Designing an antibody Fv against a Pyxidicoccus BON domain

An arginine on a β-strand, with a phenylalanine nearby, marks this site on a BON domain-containing protein from Pyxidicoccus. A helix and several loops supply the rest of the surface.

Target: MLPQHRVGRLRQLLATDPRTNLLDVQLRITGNRVFIAGRVESDSLRAAVEQVVREALPPEMQVVNNLSVTAYVP

Starting Fv: VH: EVQLEESGPELVKPGASVKISCKASGYTFNDLDINWLRQKPGQGLEWIGWVFNSFTMYNEKFKDKATLTADTSSSIVYMHLSSLTSDDNAVYFCTRNDQETDKYYWGEGTLLTVSS VL: DILMTQTPLSLPVSLGDQASISCRSSQSVEDAEGDNYLEWYLQKPGQSPTLLIYKASNRASGVPDRFSGSGSGTDFTLKISRVEAEDLGVYYCFQEGDDEFTFGAGTKLEVK

Co-folded model of the target and the binder:
């Protein structure tokens, strides 16, 4: 059964797109905005998440990207 | 099953402040997403604002009345109400619209009584 | 600000009748994908509100099929095909189509 809510669809896209492949991203859509929160390992991944979200939504949607970047420390 | 646990009833004097809490559990994806509403006696529902992790949004009517904060590690959202008057007498609800499932959850409500 | 106007404010019915409640928003609650962010709630005396309809026409889990929502943009309707005693209470429409969320004033469904 296909997701009936845009957040579920976005989460599925982020999890399956090779540029992101992420499950631990928090999303909220309200009004004409999408809010992205959570933690990623690099600036390039932060930008990739935003790009995947923008491609999946109408161009008039405002993306508010609050992902923090915390490098992995072995 | 998602559960929302609100703090207990409050009785305060005019001019005071109060802090009401809502602890959320049972949701997935670690996304703390809570709305606050109020209902005055015998009246309808008013939306106050929401918290989504580090984000907040307020009804313009309540911008100078309410301050929402979150402790995401403990999954608790707080609402601080200031300069209380009898106009603030109401039951205050926290709610969650789970955007993954379109299921809605309500706290039991926190009765606030401002008496002179 | 989006204003939500419900009509009627009071709706007396006989049990078994059809009931129809209207909600009008001052601005469209429809997004670019055609989804209408309009909900209907029922509040029985002494209880928290219970969600009936989300996105204008989808019944929430456990809501009987005698409840149906319709409409788009600015005009929305909740219908109850055969009113039962358990349906009595106050009905609210609620919009979440922009950053400001607003409830209608409520419609009291009561036995005449």
């Amino acid at each position: 059964m296909l997701p009936q809510h845009r957040v579920g669809r976005l989460r599925q896209l982020l999890a399956t797109d090779p540029r992101t492949n992420l499950l631990d991203v928090q999303l909220r859509i309200t009004g004409n905005r999408v809010f992205i929160a959570g933690r990623v390992e690099s600036d390039s991944l932060r930008a990739a998440v935003e790009q995947v979200v923008r491609e999946a939504l109408p161009p008039e949607m405002q993306v508010v990207n609050n992902l923090s970047v915390t490098a992995y420390v072995p | 099953e998602v559960q929302l646990e609100e703090s207990g009833p409050e009785l305060v004097k005019p001019g005071a402040s109060v802090k009401i809490s809502c602890k959320a559990s049972g949701y997935t994806f670690n996304d703390l997403d809570i709305n606050w509403l109020r209902q005055k006696p015998g009246q309808g529902l008013e939306w106050i604002g929401w918290v989504f992790n580090s984000f907040t949004m307020y009804n313009e009517k309540f911008k100078d009345k309410a301050t929402l904060t979150a402790d995401t590690s403990s999954s608790i959202v707080y609402m601080h109400l200031s300069s209380l008057t009898s106009d603030d007498n109401a039951v205050y609800f926290c709610t969650r619209n789970d955007q993954e499932t379109d299921k809605y959850y309500w706290g039991e409500g926190t009765l606030l009584t401002v008496s002179s | 600000d989006i204003l939500m106007t419900q009509t009627p404010l009071s709706l007396p019915v006989s049990l078994g009748d059809q009931a129809s409640i209207s909600c009008r928003s001052s601005q469209s609650v429809e997004d670019a994908e055609g989804d209408n962010y309009l909900e209907w709630y029922l509040q029985k005396p002494g209880q928290s509100p219970t969600l009936l309809i989300y996105k204008a026409s989808n019944r929430a889990s456990g809501v009987p099929d005698r409840f149906s929502g319709s409409g788009s943009g600015t005009d929305f309707t909740l219908k109850i095909s055969r009113v039962e005693a358990e349906d009595l209470g106050v009905y609210y429409c609620f919009q979440e189509g922009d950053d400001e969320f607003t409830f209608g004033a409520g419609t009291k469904l009561e036995v005449k």

All structures here are computed, and the effect of each substitution is inferred from the predicted interface rather than measured. Binder residues carry H: or L: for the heavy or light chain, target residues have no prefix, and numbering is sequential along each chain. Each design is built on the incumbent, the best design so far.

The first design combines H:N30K and L:E33M, and the predicted consequence is stronger binding. In CDR-L1, L:E33 forms salt bridges with R6 and R9. Methionine gives these up, stays against R6 and reaches I29, P58 and M61, suggesting that this nonpolar patch rewards burial more than charge. H:30 only grazes Q26 either way. Both substitutions are carried forward.

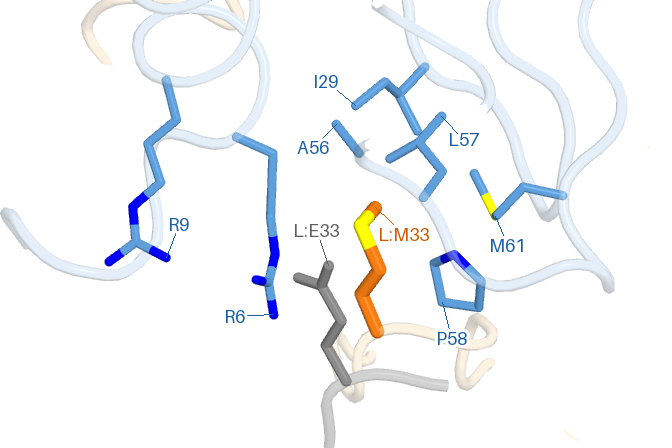
L:E33M near R6, R9, I29, P58 and M61, with the old side chain gray, the new one orange and target residues blue. In every panel, a dashed line is a polar contact in that particular model; the text follows the consensus of the predictions, so the two can differ.

Carrying H:S54F and L:G97P, the binder is predicted to attach less firmly. Phenylalanine cannot make the hydrogen bond from H:S54 to N66 and gains little packing in return. Proline stays at the margin of G31 but may constrain CDR-L3, where L:F101 loses contact with T30. The incumbent stays.

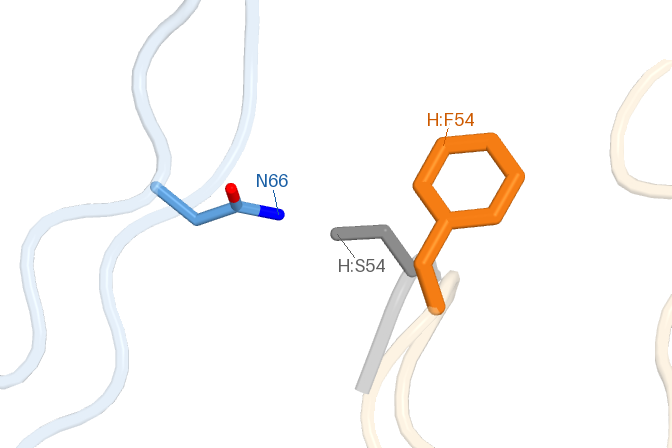
H:S54F beside target residue N66.

Put simply, H:N53V with L:F101Y makes the modelled binder stick more tightly. In CDR-H2, valine trades a hydrogen bond to Q26 for packing and still rests on A37. In CDR-L3, tyrosine keeps the contact with T30 and adds a hydrogen bond to R28, presumably through its hydroxyl. Either could account for the gain, and both enter the incumbent.

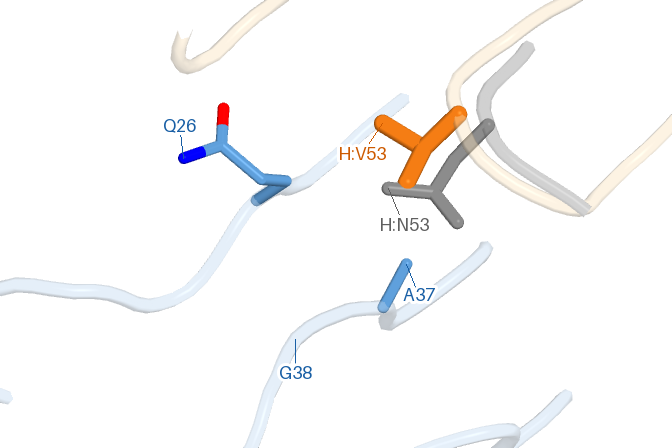
H:N53V beside Q26, A37 and G38.

For H:F52L, H:S54W and L:G97Y, the computed consequence is weaker binding. H:F52 lies across Q26, L27, R28 and F35, whereas leucine leaves L27 and picks up A37. Tryptophan exchanges the N66 hydrogen bond for packing on R39. L:Y97 meets G31 and bonds to N32, apparently without making up the difference.

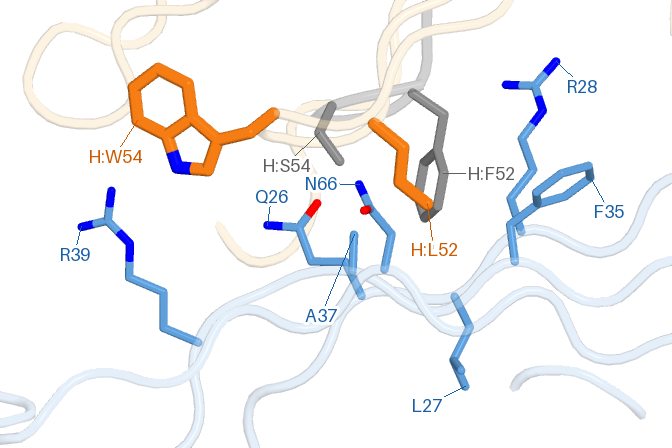
H:F52L and H:S54W with Q26, L27, R28, F35, R39 and N66.

With H:F52S, H:V53I and L:D99F, the binder is expected to attach far less firmly. No reliable pose emerges, so the new contacts are unknown. Removing both the ring that covers the strands and the acid that pairs with R33 is a plausible cause.

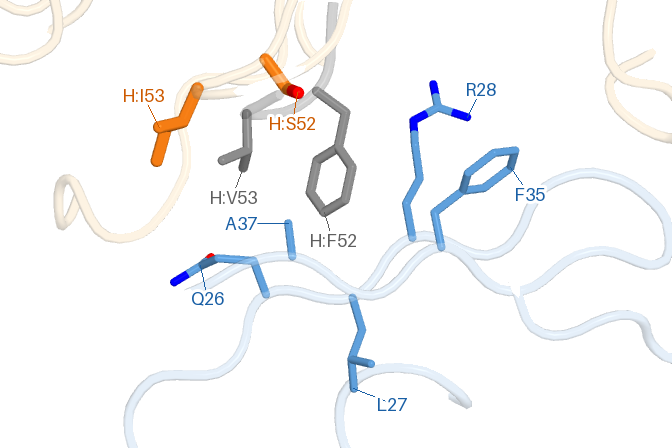
H:F52S and H:V53I laid onto the incumbent's pose, near Q26, R28, F35 and A37.

H:M57R with H:D102N leaves the modelled binder sticking about as before. Both positions are peripheral: H:57 shifts from brushing R33 to brushing F35, and H:102 from H5 to Q4. Neither substitution is adopted from this design.

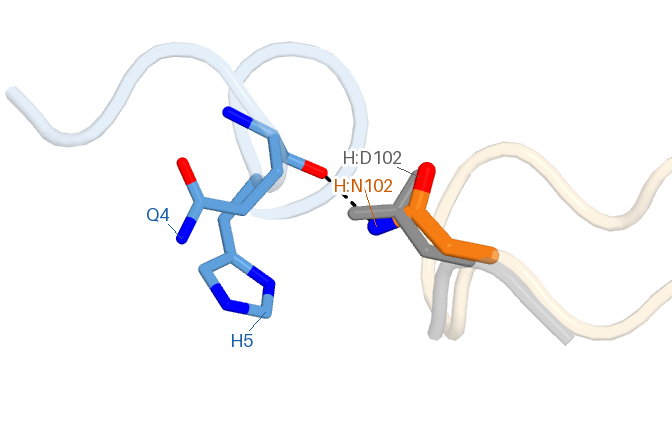
H:D102N beside Q4 and H5.

The consequence of H:F52Y and L:G97R is essentially unchanged predicted binding. Tyrosine still covers Q26, L27 and R28 and bonds to the L27 backbone, but leaves F35. L:R97 gains a salt bridge with E60 and a bond to the G31 backbone, while H:S54 loses N66. Gains and losses may cancel, and the incumbent stands.

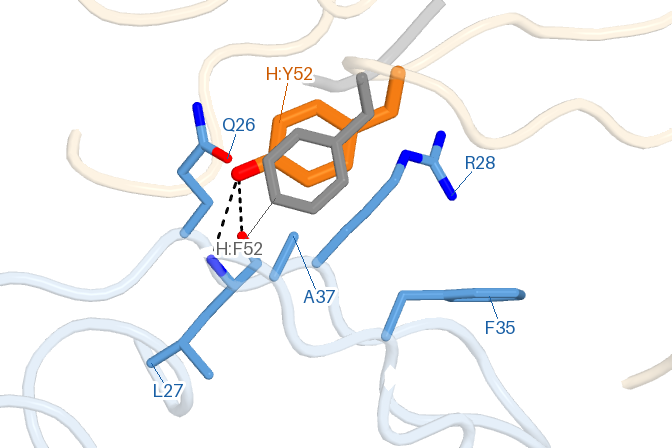
H:F52Y among Q26, L27, R28, F35 and A37.

Carrying H:F55L and H:Q99V, the binder is predicted to hold far less firmly. Leucine keeps F35 and N66 but no longer reaches V64. In CDR-H3, H:Q99 lies against V7 and R28 and bonds to the I29 backbone, while the short, nonpolar valine retains only V7. Lost reach at either position could explain the drop.

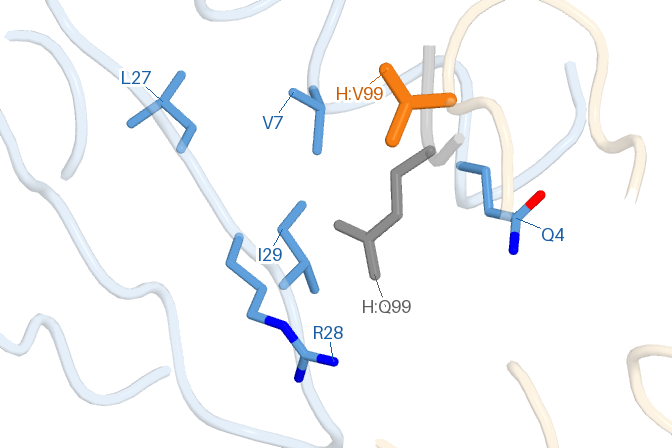
H:Q99V near V7, R28 and I29.

H:D102E, L:Y37K and L:D98Y together leave the computed grip much as it is. The longer glutamate reaches H5 and hydrogen-bonds to it. L:K37 loses the tyrosine's faint contact with I29 and G31, and L:Y98 only skims T30 and G31. None is kept.

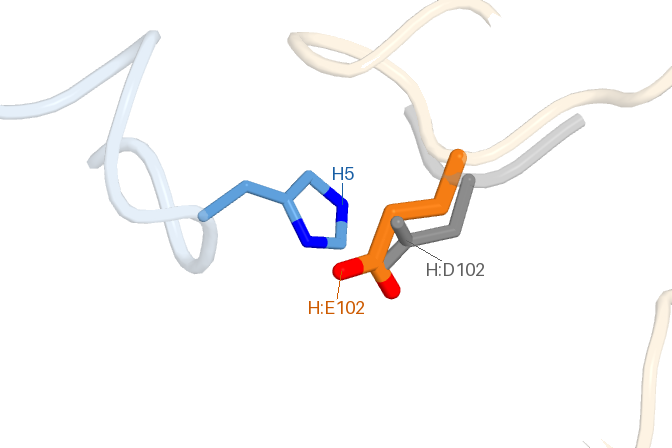
H:D102E beside target residue H5.

For H:D33S with H:F52T, the predicted consequence is greatly weakened binding. The variant cannot be placed on the target with confidence. In the incumbent, H:D33 forms a salt bridge with R28 and H:F52 lies against the same arginine, so the pair probably removes both charge pairing and cover there.

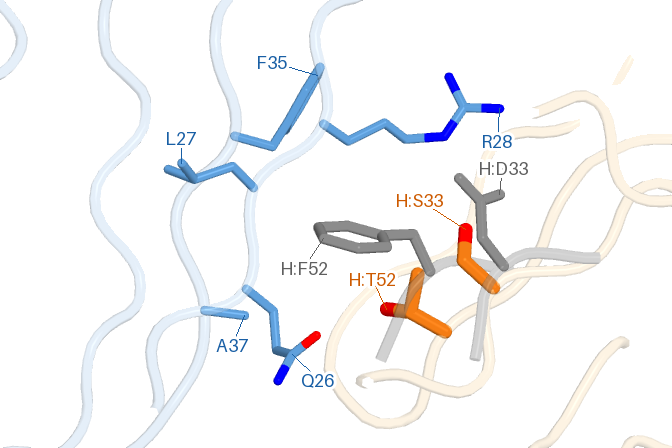
H:D33S and H:F52T laid onto the incumbent's pose, near Q26, L27, R28 and F35.

With L:D35R and L:N58S, the binder is expected to attach less firmly. L:D35 pairs with R6 on the helix. Arginine replaces that salt bridge with a bond to the H5 backbone and may bring like charges together. L:58 gives up only a glancing contact with Q4, making the charge reversal the likelier cause.

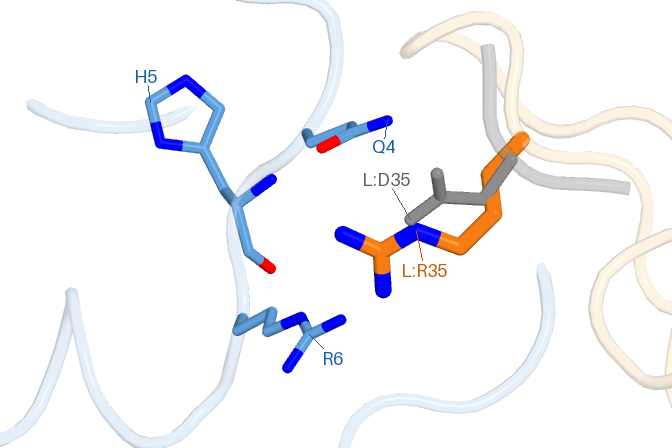
L:D35R near Q4, H5 and R6.

Put simply, H:F55S, L:G97S and L:Y101F make the modelled binder stick less tightly. H:S55 bonds to N66 but abandons the ring's packing on F35 and V64. L:F101 lacks the hydroxyl needed to bond to R28, and L:S97 remains marginal. Either loss could be responsible.

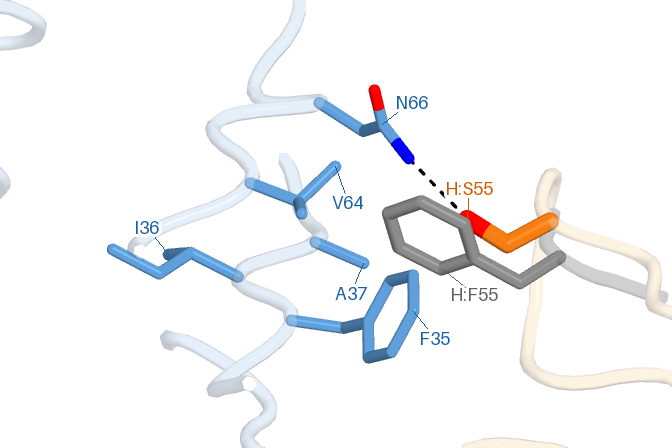
H:F55S near F35, V64 and N66.

The consequence of H:F52D and H:F55Q is far weaker computed binding. Aspartate scarcely reaches Q26 and A37, giving up the broad contact of H:F52. Glutamine keeps F35 and bonds to N66 but loses V64. Polar side chains appear to be poor replacements for rings on this face of the strands.

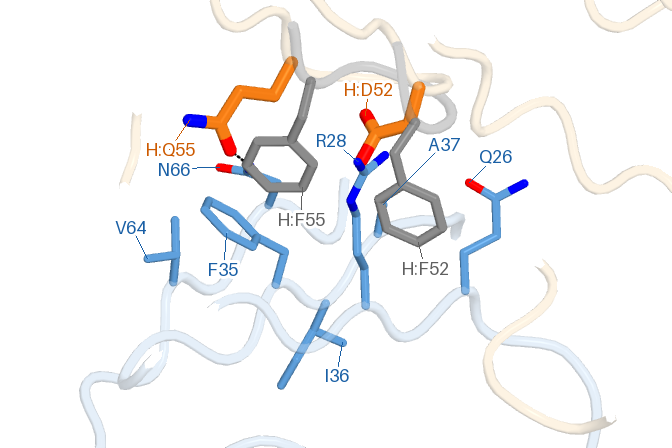
H:F52D and H:F55Q with Q26, R28, F35, A37, V64 and N66.

Carrying H:D102Y, L:A32M and L:D35Y, the binder is predicted to attach less firmly. The tyrosines add packing on H5 and P3 respectively, but the salt bridge from L:35 to R6 goes. L:M32 reaches E60 while losing P58 and a backbone bond to N32. Its neighbor L:M33 slips off L57 and M61, so the added bulk may unseat CDR-L1.

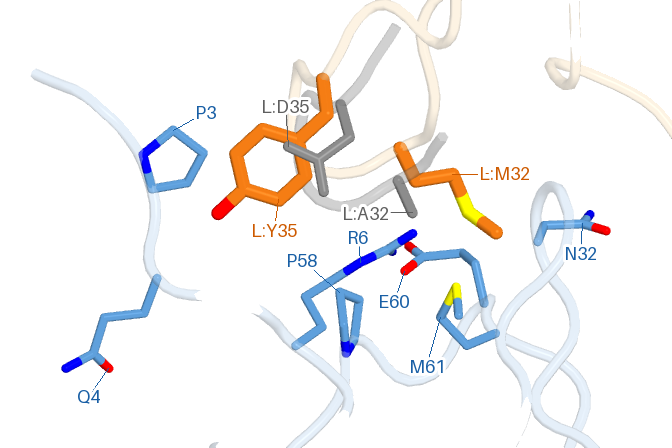
L:A32M and L:D35Y with P3, R6, N32, P58, E60 and M61.

H:M57R, H:D102N and L:Y37N together make the modelled binder stick more tightly. H:R57 now rests on F35, H:N102 stays peripheral, and L:D98 gains a salt bridge with R33. The heavy-chain pair alone is neutral on the same incumbent, so L:Y37N makes the difference in this background. Its own contacts do not explain why, since it merely brushes G31, but it may let nearby loops settle. All three join the incumbent.

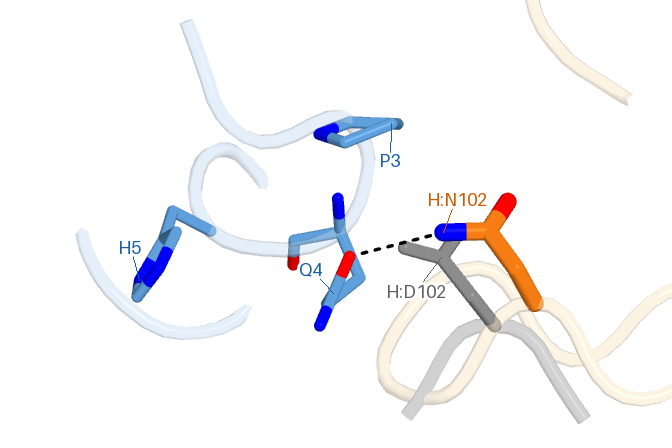
H:D102N near P3, Q4 and H5.

For H:K30Y with L:M33E, the predicted consequence is weaker binding. H:30 keeps its backbone bond to Q26 despite the new side chain. Glutamate at L:33 restores a salt bridge with R6 but loses M61 and the backbone bond to R6. This again suggests that methionine suits the patch better.

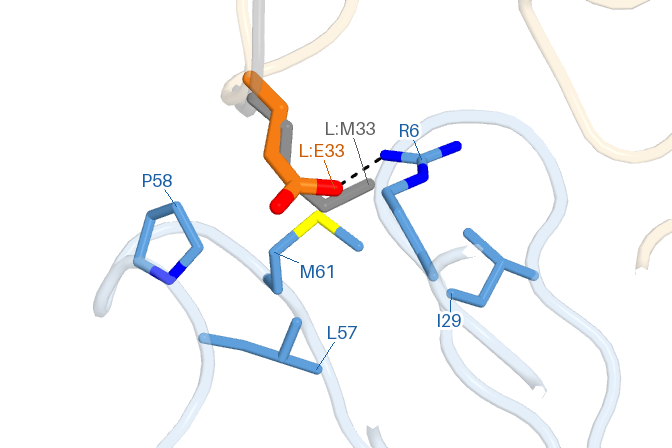
L:M33E among R6, I29, L57, P58 and M61.

With H:E100Y, L:D35Y and L:K55M, the binder is expected to attach about as firmly. H:Y100 replaces the R11 salt bridge with packing and hydrogen bonds to R11 and the L27 backbone. L:Y35 trades its salt bridge for packing on M1, L2, P3 and R6, and L:M55 settles on P3. The added surface, with L:D31 now pairing with R6, may offset the lost charges. The incumbent is retained.

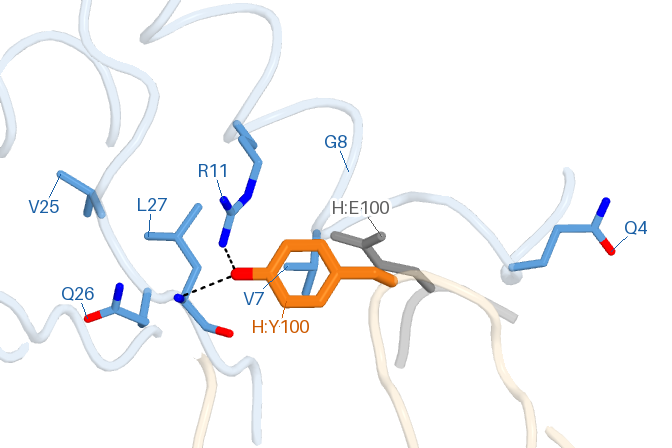
H:E100Y near V7, G8, R11 and L27.

The best design overall carries H:N30K, H:N53V, H:M57R, H:D102N, L:E33M, L:Y37N and L:F101Y. It is predicted to bind far better than the starting Fv, although confidence in its interface is only moderate.

Final Fv: VH: EVQLEESGPELVKPGASVKISCKASGYTFKDLDINWLRQKPGQGLEWIGWVFVSFTRYNEKFKDKATLTADTSSSIVYMHLSSLTSDDNAVYFCTRNDQETNKYYWGEGTLLTVSS VL: DILMTQTPLSLPVSLGDQASISCRSSQSVEDAMGDNNLEWYLQKPGQSPTLLIYKASNRASGVPDRFSGSGSGTDFTLKISRVEAEDLGVYYCFQEGDDEYTFGAGTKLEVK

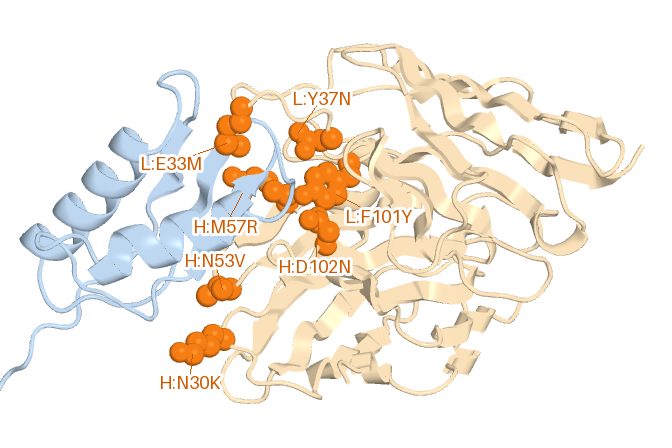
The final complex, with the target pale blue, the binder pale orange and side chains that differ from the start as orange spheres.

The predictions favor a binder that surrounds R28 and covers the adjoining strands, though most evidence comes from combined substitutions. Around R28, that means an acid at H:33, aromatic rings at H:50 and H:52, tyrosine at L:101, and glutamine at H:99 to reach the I29 backbone. Further along, they favor valine at H:53, a small hydrogen-bonding residue at H:54 for N66, and phenylalanine at H:55 over F35 and V64.

On the light chain, they favor a small L:32 beside methionine at L:33 against P58 and M61, asparagine at L:37, and acids at L:98 and L:99 facing R33. Acids at L:35 and H:100 suit R6 and R11, although tyrosines can stand in within some combinations. The changes to avoid are nonaromatic residues at H:52 or H:55, bulk at H:54, a short nonpolar residue at H:99, glutamate at L:33 and a positive charge at L:35.